# Side chain by side chain: a minibinder for a Paraglaciecola periplasmic protein

A phenylalanine on one of the target's strands sits where a helix and a long loop of the binder converge. Nearby lie more hydrophobic side chains, a helix bearing acidic residues, and a polar stretch of strand. The target is the periplasmic immunogenic protein of Paraglaciecola, possibly a single domain of it, and the minibinder has 81 residues.

Target sequence: MRLCFLFLFTLMIGSASAKDHTNEQQHRTIEVSGVGNILSVPDRFSFSLSIEQKGRVASELNKAIVEKTNYVVQALMKIGVDKKAIQSLQVQFNPWVEYNDNKREQKGFILTRQATVTLKTLTQYEQSIDAVLSLGVSHINEFSFTNSQADENYRGALKHSLLNAKQRATDMANVLGLKLAGVISISEQSTGDVAPKAMGMRQLQASESYQPGEMTTQARVKVIFALKESHN

Starting binder: MSEIEKKIQMLEQRERELEQAEREHYRGEPKSGLSLEQIQFERVFNRIQIKILKAGQKGKVKVNLSEMQEEYEELPKKINQ

The predicted pose of the binder on its target:
Amino acid sequence: MRLCFLFLFTLMIGSASAKDHTNEQQHRTIEVSGVGNILSVPDRFSFSLSIEQKGRVASELNKAIVEKTNYVVQALMKIGVDKKAIQSLQVQFNPWVEYNDNKREQKGFILTRQATVTLKTLTQYEQSIDAVLSLGVSHINEFSFTNSQADENYRGALKHSLLNAKQRATDMANVLGLKLAGVISISEQSTGDVAPKAMGMRQLQASESYQPGEMTTQARVKVIFALKESHN
Amino acid sequence: MSEIEKKIQMLEQRERELEQAEREHYRGEPKSGLSLEQIQFERVFNRIQIKILKAGQKGKVKVNLSEMQEEYEELPKKINQ
């Protein structure tokens, strides 16, 4: 076990300088982030509503829910809402429970139907709220607005983010006497989420660049470019 | 005054301000720094909130101020769902 041939391993370790010659001299790279934005105006306006019926007999409650739902749908269609823009959920069935003197008392059942309504104009949006309030829906919530071109807007934002990254990398390379020699990798850093355009009382007093009723679709990328020497 | 009443008063005051700002815009004398589209958009949401809160006071619809405030503040974040 005292083999003095450990120096033979030292000669093999002397090949470590050969690994420096295997460094990829052609892999001069630059990594940049790119950001792209598409500005749009909302053209779809949504809310959700709930219809409730309480009672002891489930078949009577179901009949009442169907009747109220039909009244709501007909009122919305009179305003010009497309029936396809009204998405009804399944009826939910729950016990109707009241507490009297800290005692639980089941009085029957509660049937609840939820629906989501999407409108194309602010006028129809307000008119629809008026109609559903006059018909006595139990809850209104989940207000949202979107742009019907969301996919196109995101694809445009991606294009701008790539152009932004390329321009940034080009500018940096030029300062150092280099040029871009191709793309090594592209990493999409966003998922199509829209940067929020906050809407509320607080924004009316701010000197911010936000504009209520405008939406920004943002894309972010990270790009690695290969570099080469400038030909001069 | 109840929290619902306070919220209604704040929104009604804001609605009066926005109504005046819209009239100034149509006269060619905008003073608020808001675009006409911004004014009209906010007026619709402001009126909707007032209508729902008032209906809640009459017992015609369930109102939860915390839920309603969160949905209003989150509205821009849910645009592309």
């Amino acid at each position: 076990m005292r083999l003095c041939f450990l120096f033979l391993f030292t000669l093999m370790i002397g090949s470590a300088s050969a690994k420096d010659h295997t460094n990829e001299q052609q892999h001069r790279t630059i990594e940049v982030s790119g950001v792209g934005n598409i500005l749009s105006v909302p053209d779809r306006f949504s809310f959700s509503l709930s219809i409730e019926q309480k009672g002891r007999v489930a078949s009577e409650l179901n009949k009442a829910i169907v009747e109220k739902t039909n009244y709501v749908v007909q009122a919305l269609m009179k305003i010009g809402v497309d029936k396809k823009a009204i998405q009804s959920l399944q009826v939910q069935f729950n016990p109707w429970v009241e507490y009297n003197d800290n005692k639980r008392e089941q009085k029957g059942f509660i049937l609840t139907r939820q629906a989501t309504v999407t409108l194309k104009t602010l006028t129809q949006y307000e008119q629809s709220i008026d109609a559903v309030l006059s018909l006595g829906v139990s809850h209104i919530n989940e207000f949202s607005f979107t742009n019907s071109q969301a996919d196109e807007n995101y694809r445009g934002a991606l294009k701008h983010s790539l152009l932004n990254a390329k321009q940034r990398a080009t500018d940096m390379a030029n300062v150092l006497g280099l040029k871009l020699a191709g793309v090594i990798s592209i990493s999409e850093q966003s998922t199509g989420d829209v940067a929020p355009k906050a809407m509320g009382m607080r924004q009316l007093q701010a000197s911010e660049s936000y504009q209520p009723g405008e939406m920004t679709t943002q894309a972010r990328v990270k790009v690695i470019f290969a570099l080469k020497e400038s030909h001069n | 005054m109840s929290e619902i009443e306070k919220k209604i008063q704040m929104l009604e005051q804001r609605e009066r301000e926005l109504e005046q700002a819209e009239r100034e815009h149509y006269r060619g004398e905008p003073k608020s720094g808001l675009s006409l589209e911004q004014i009209q958009f906010e007026r619709v949401f402001n009126r909707i909130q007032i209508k729902i809160l008032k209906a809640g006071q009459k017992g015609k619809v369930k109102v939860n101020l915390s839920e309603m405030q969160e949905e209003y503040e989150e509205l821009p974040k849910k645009i592309n769902q």

All structures here are models, and every verdict on binding is a prediction drawn from them, not a measurement. Each trial is compared with the incumbent, the best design so far. Changes are always in the binder.

## Glu42→Ala and Ala55→Arg

On the binder's second helix, Glu42 rests against the target's Leu204, and Ala55 grazes its Leu133. Which way does affinity move with Glu42→Ala and Ala55→Arg?

Sharply downward, by prediction. The model finds no reliable placement for the binder. Trimming the glutamate may remove a support, or arginine's charge may sit poorly beside a leucine; this trial cannot separate the two.

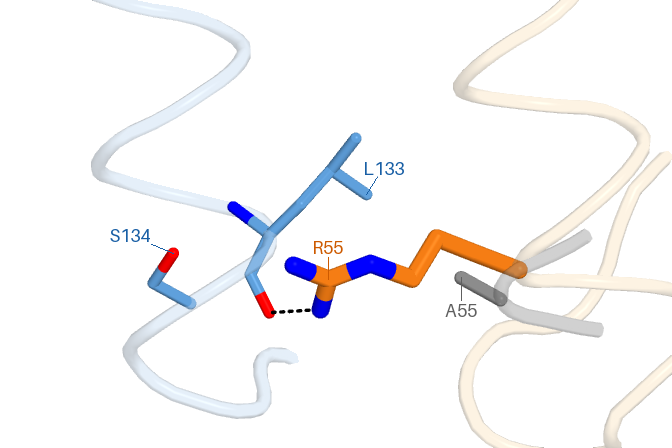
Ala55→Arg near the target's Leu133 and Ser134, with the old side chain gray, the new one orange and target residues blue. Throughout, dashed lines are the polar contacts of just the one model drawn; the text counts only contacts that most of the models share.

## Lys51→Tyr

Lys51, on the same helix, forms salt bridges with the target's Glu126 and Asp130. Should Lys51→Tyr go into an affinity-maturation round?

No; it is predicted to undermine binding severely. No dependable binding arrangement emerges. A neutral ring cannot balance those carboxylates, which probably explains the loss.

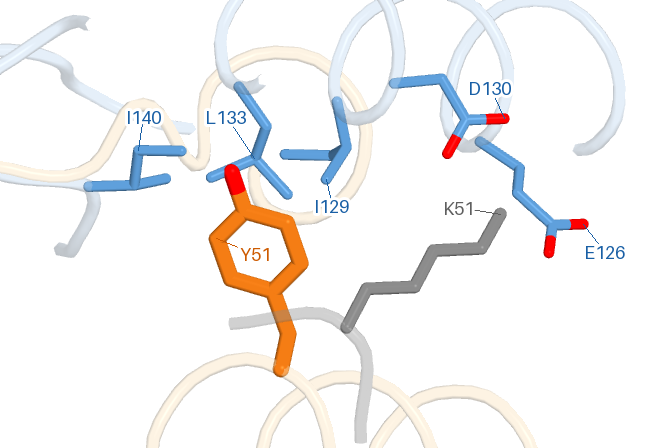
Lys51→Tyr, overlaid on the earlier pose, near the target's Glu126, Asp130 and Leu133.

## Gln38→Asp and Leu75→Ile

Helical Gln38 lies against the target's Gln211 and Pro212, while Leu75, in the binder's loop, touches the target's Phe145. Should we worry about Gln38→Asp with Leu75→Ile?

Yes, binding is predicted to worsen. Asp38 keeps the old neighbors and adds a hydrogen bond to the backbone of the target's Gly213, while Ile75 has no lasting contact. The binder shifts, and its Ile48 leaves the target's Phe143 for Met199. That rearrangement may outweigh the new bond, though neither change can be singled out.

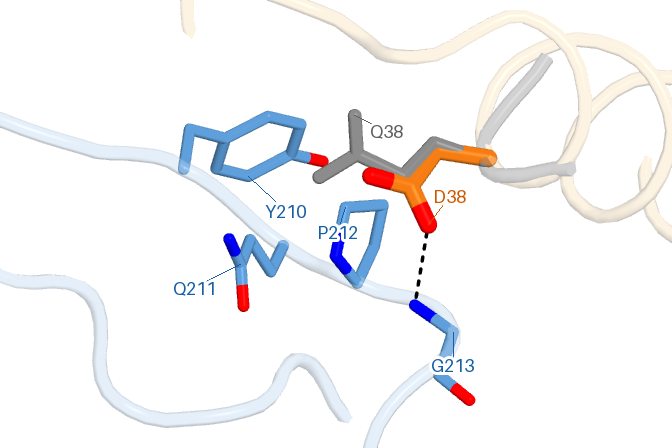
Gln38→Asp beside the target's Gln211, Pro212 and Gly213.

## Arg47→Lys

Arg47, on the helix, makes a salt bridge with the target's Glu126. If we swap in Arg47→Lys, does the binder hold on any differently?

Yes, its predicted hold weakens. Lys47 only brushes Glu126, and the pose moves. Charge alone seems insufficient: arginine's longer reach and broad guanidinium group probably suit this carboxylate better.

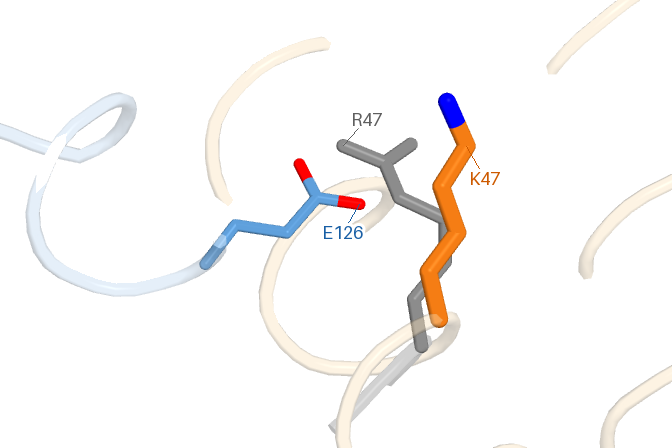
Arg47→Lys beside the target's Glu126.

## Glu67→Met

From the loop, Glu67 hydrogen-bonds to the target's His139 and Asn141. Does Glu67→Met improve or worsen binding?

It worsens it greatly in the prediction, and the binder's position becomes uncertain. Methionine has similar length but is a poor hydrogen-bond acceptor, so it likely leaves this polar strand without a partner.

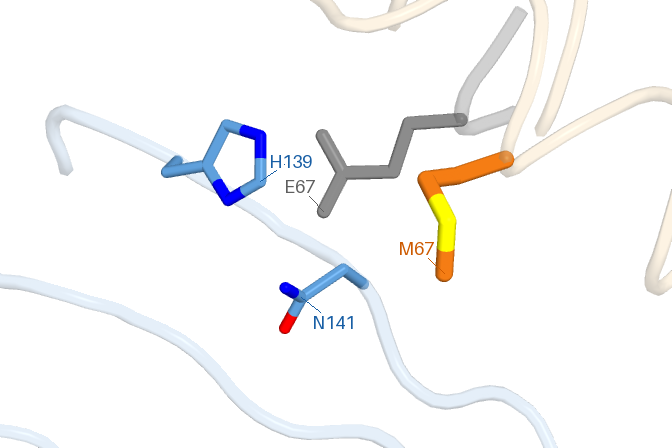
Glu67→Met, overlaid on the earlier pose, near the target's His139 and Asn141.

## Arg47→His and Lys62→Thr

Arg47 pairs with the target's Glu126. Lys62, in the loop, has a salt bridge to the target's Glu52 and a backbone hydrogen bond with its Ser138. Do Arg47→His and Lys62→Thr reduce affinity?

Yes, predicted affinity falls steeply. The model cannot settle on a complex. Both replacements are shorter and largely uncharged, so losing either salt bridge could be responsible.

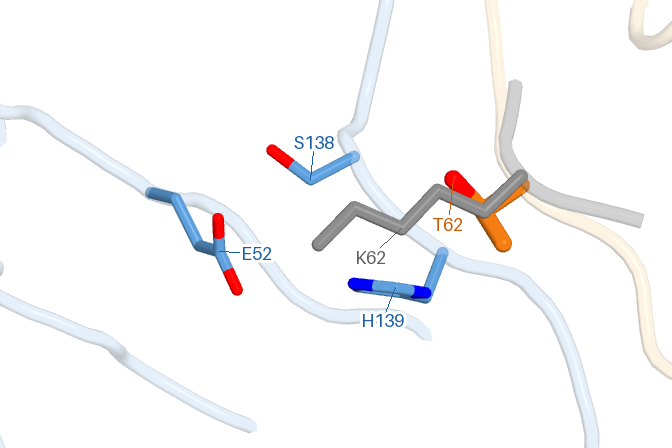
Lys62→Thr near the target's Glu52, Ser138 and His139.

## Gln38→His and Lys51→Gln

Gln38 meets the target's Gln211 and Pro212, and Lys51 bridges its Glu126 and Asp130. Where does affinity go with Gln38→His and Lys51→Gln?

Far down, the model predicts, with no trustworthy placement to inspect. Losing the lysine's charge is a plausible cause, but this pair does not isolate it.

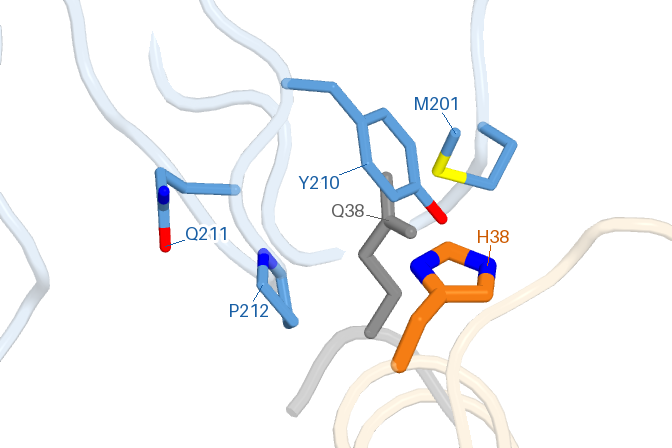
Gln38→His near the target's Tyr210, Gln211 and Pro212.

## Arg47→Thr

Return to Arg47 and its salt bridge with the target's Glu126. Does Arg47→Thr belong in a maturation round?

No; predicted binding suffers badly. The complex is no longer modelled with confidence. Threonine has neither charge nor reach, and its steeper cost compared with lysine suggests that both matter.

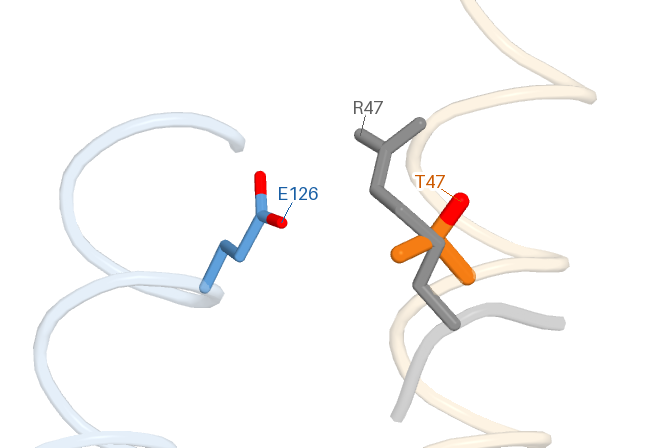
Arg47→Thr beside the target's Glu126.

## Phe41→Tyr and Glu73→Ser

The binder's helical Phe41 nestles among the target's Phe45, Leu122, Phe145, Met199 and Gly213. Its loop residue Glu73 pairs with the target's Arg202. Might Phe41→Tyr with Glu73→Ser damage binding?

Yes, weaker binding is expected. Neither new residue keeps a stable contact, and as the binder shifts, its Ile48 and Ile52 lose hydrophobic partners. A hydroxyl may be unwelcome in that greasy pocket, and serine cannot replace a salt bridge; either could contribute.

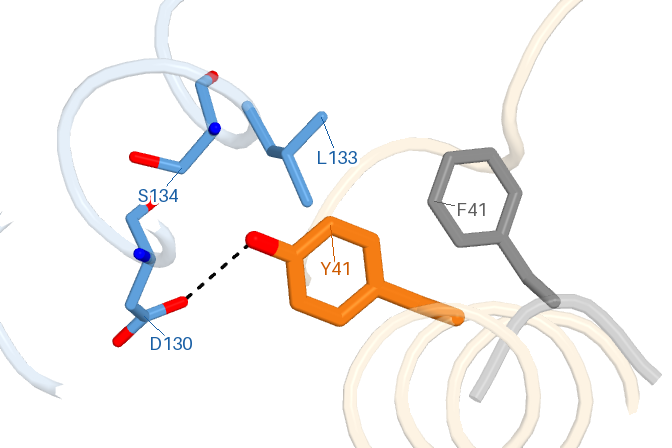
Phe41→Tyr, with the old binder overlaid on the new pose and the target's Asp130, Leu133 and Ser134 drawn.

## Ile52→Pro and Lys62→Ile

Helical Ile52 presses against the target's Leu133, Ile140 and Phe143, while Lys62 engages its Glu52 and Ser138. With Ile52→Pro and Lys62→Ile swapped in, does the grip change?

Yes, the predicted grip is far weaker, and no convincing complex forms in the model. Proline lacks the backbone NH a helix relies on, and isoleucine cannot make a salt bridge. Either might be to blame.

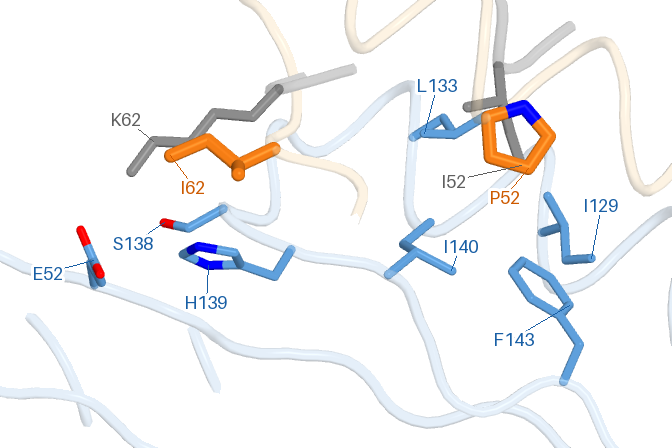
Ile52→Pro and Lys62→Ile near the target's Glu52, Leu133, Ser138, Ile140 and Phe143.

## Gln38→Glu

Gln38, again, leans on the target's Gln211 and Pro212. Does Gln38→Glu help or hurt?

Neither; predicted binding is about the same, and the incumbent stays. Glu38 keeps both neighbors, although a shift costs the binder's loop some contacts with the target's Ser138 and Asn141. Glutamate closely matches glutamine in shape, which may matter more here than charge.

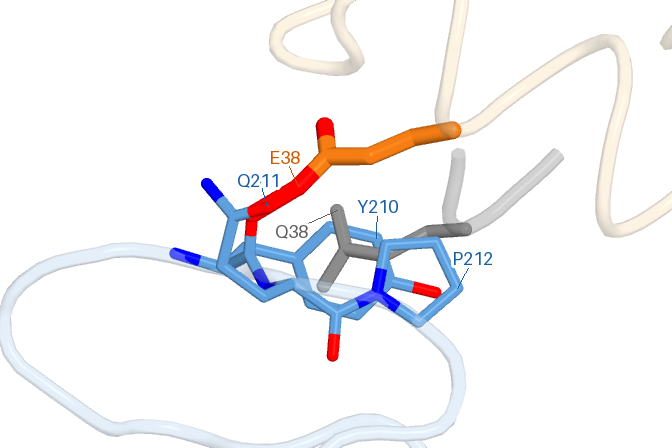
Gln38→Glu beside the target's Tyr210, Gln211 and Pro212.

## Glu67→Leu

Glu67 supplies hydrogen bonds to the target's His139 and Asn141. Does Glu67→Leu lower affinity?

Yes, predicted affinity drops a long way. Leu67 finds no lasting partner, and in the shifted pose the binder's Lys62 loses its salt bridge. As with methionine, a nonpolar side chain seems unable to satisfy this polar surface.

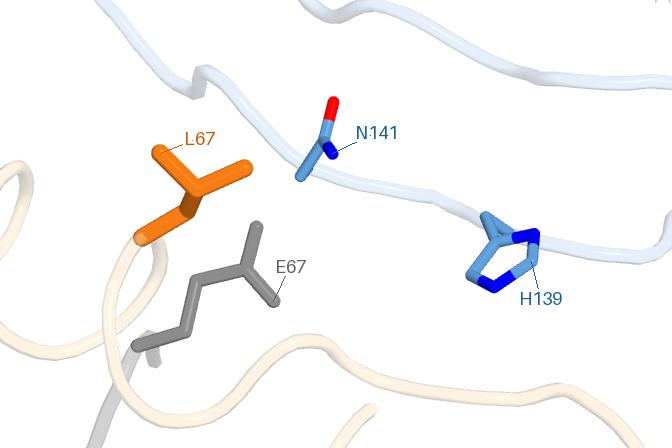
Glu67→Leu near the target's His139 and Asn141.

## Val61→Leu

Val61, in the loop, sits against the target's Leu133, Ser138 and His139. In which direction does Val61→Leu move affinity?

Downward, according to the model. Leu61 trades Ser138 for the target's Val137 and Ile140, but the binder's Ile52 loses Ile140, its Ile48 loses Phe143, and its Glu67 loses the bond to Asn141. The larger side chain probably gains its contacts by displacing the binder.

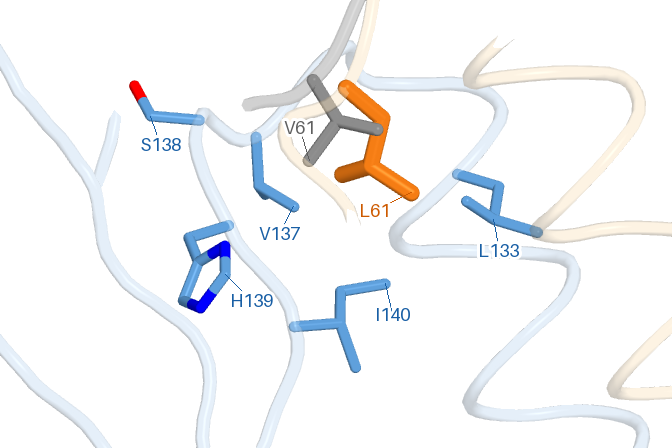
Val61→Leu among the target's Leu133, Val137, Ser138, His139 and Ile140.

## Lys51→Gln

Lys51 offers its charge to the target's Glu126 and Asp130. Should Lys51→Gln, by itself, go forward?

No; it is predicted to harm binding severely, leaving the pose unresolved. This change alone could therefore account for the earlier result with Gln38→His. Since tyrosine fares similarly, the position appears to need positive charge, not just a hydrogen-bond donor.

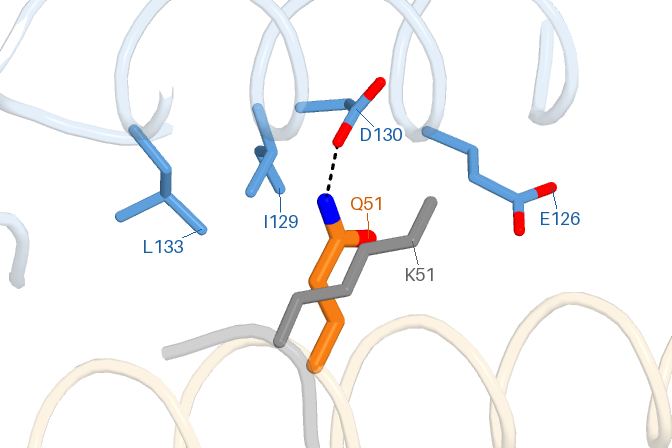
Lys51→Gln near the target's Glu126, Ile129, Asp130 and Leu133.

## Lys60→Phe and Pro76→Arg

In the loop, Lys60 skims the target's Val137, and Pro76 rests on its Lys197 and Met199. Are Lys60→Phe and Pro76→Arg cause for concern?

Yes, binding is predicted to be much worse. Phe60 only skims the target's Gly136 and Val137, Arg76 holds nothing consistently, and the binder's Phe41, Ile48 and Ile52 each lose a hydrophobic partner. Removing proline may loosen the loop, though the changes are not tested apart.

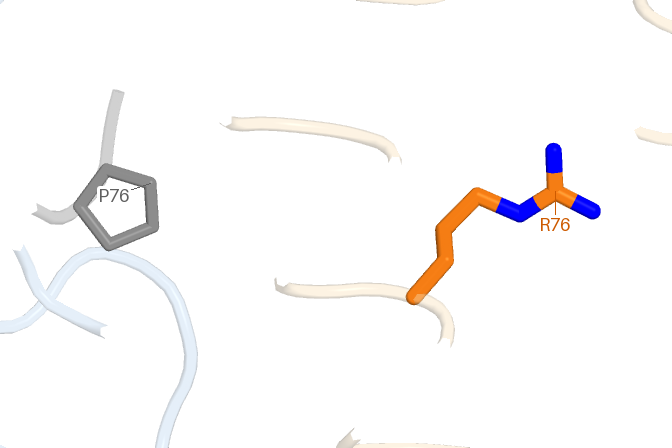
Pro76→Arg, with the old binder overlaid on the new pose and no target residue near enough to draw.

## Leu75→Met

Leu75 reaches from the loop to the target's Phe145. If we substitute Leu75→Met, does the binder hold differently?

Yes, it is predicted to hold better, and this variant becomes the incumbent. Met75 leaves Phe145 and makes a backbone hydrogen bond to the target's Tyr210. The pose shifts, bringing the binder's Glu37, Gln38 and Glu67 against the target's Val41, Gly213 and Asn141, respectively. Because the new bond uses backbone, any benefit from methionine is probably indirect, its flexible side chain letting the loop resettle.

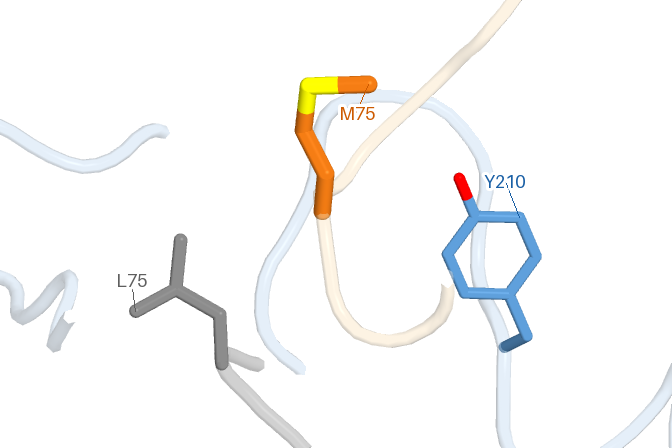
Leu75→Met near the target's Tyr210, with the old binder overlaid on the new pose.

## Ala55→Tyr and Lys78→Thr

In the Met75 incumbent, Ala55 just reaches the target's Leu133, and the loop's Lys78 has no consistent partner. Is binding better or worse with Ala55→Tyr and Lys78→Thr?

Worse, by prediction, so the incumbent stands. Tyr55 lies against Leu133, while Thr78 grazes the target's Val41, Pro42 and Gly213. The binder shifts, surrendering the recently gained contacts of Glu37 and Gln38 and the packing of Arg47 against the target's Glu126. Those losses may outweigh the gains.

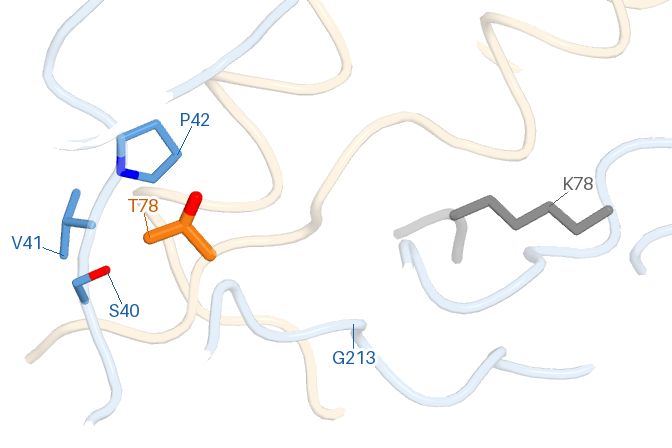
Lys78→Thr near the target's Val41, Pro42 and Gly213, with the old binder overlaid on the new pose.

## Ala55→Tyr and Asn64→Asp

In the same incumbent, Ala55 has only its glancing contact with the target's Leu133, and Asn64, in the loop, has no regular partner. Do Ala55→Tyr and Asn64→Asp reduce affinity?

No, predicted affinity rises, and both changes are kept. The binder adopts a different pose, with Tyr55 against Leu133 and Asp64 hydrogen-bonded to the target's His139. A ring can cover leucine, and a carboxylate suits a histidine donor. Tyr55 appears in both a weaker and a stronger variant, so its companion seems to matter, but neither change is tested alone.

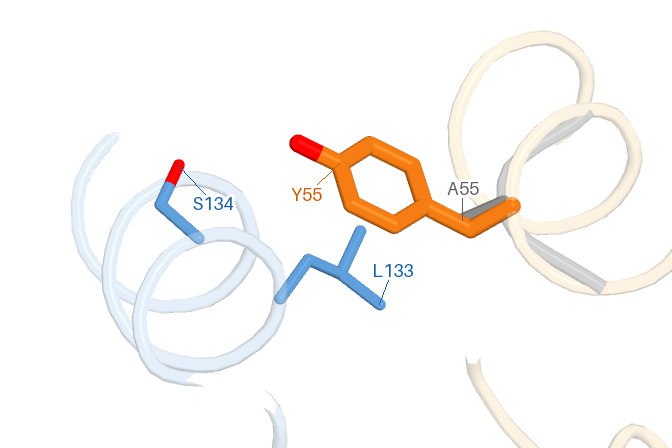
Ala55→Tyr near the target's Leu133 and Ser134, with the old binder overlaid on the new pose.

## What this target wants

The best design carries Ala55→Tyr, Asn64→Asp and Leu75→Met. Its interface is modelled confidently, and it is predicted to bind far better than the start.

Final binder: MSEIEKKIQMLEQRERELEQAEREHYRGEPKSGLSLEQIQFERVFNRIQIKILKYGQKGKVKVDLSEMQEEYEEMPKKINQ

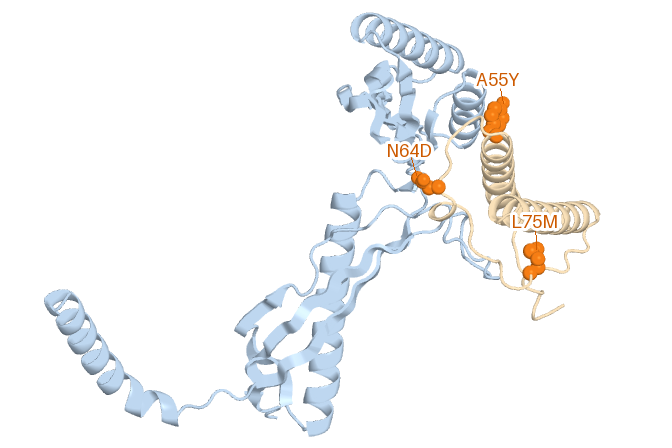
The final complex, with the target pale blue, the binder pale orange and the changed side chains as orange spheres.

The predictions favor a hydrophobic face on the binder's helix. Phe41 and Phe45 meet the target's Leu122 and Phe145, Ile48 and Ile52 meet its Ile129, and Tyr55 covers its Leu133. Beside that face they favor long, positive side chains: Arg47 for the target's Glu126 and Lys51 for its Asp130.

In the binder's loop, they favor a compact Val61 and hydrogen-bond acceptors at Asp64 and Glu67, facing the target's stretch from His139 to Phe143. Lys62 bonds to that strand through its backbone, and the binder's Glu42 now pairs with the target's Arg202. Met75 is favored over leucine, although the final contacts do not explain why. Position 38 accepts glutamine or glutamate.

The predictions argue against shortening Arg47, neutralizing Lys51, enlarging Val61 to leucine or making Glu67 nonpolar. Paired changes suggest caution, less firmly, about a hydroxyl on Phe41, proline at 52 and replacing Lys62 or Pro76. Throughout, a new contact seems worthwhile only if the rest of the interface holds together.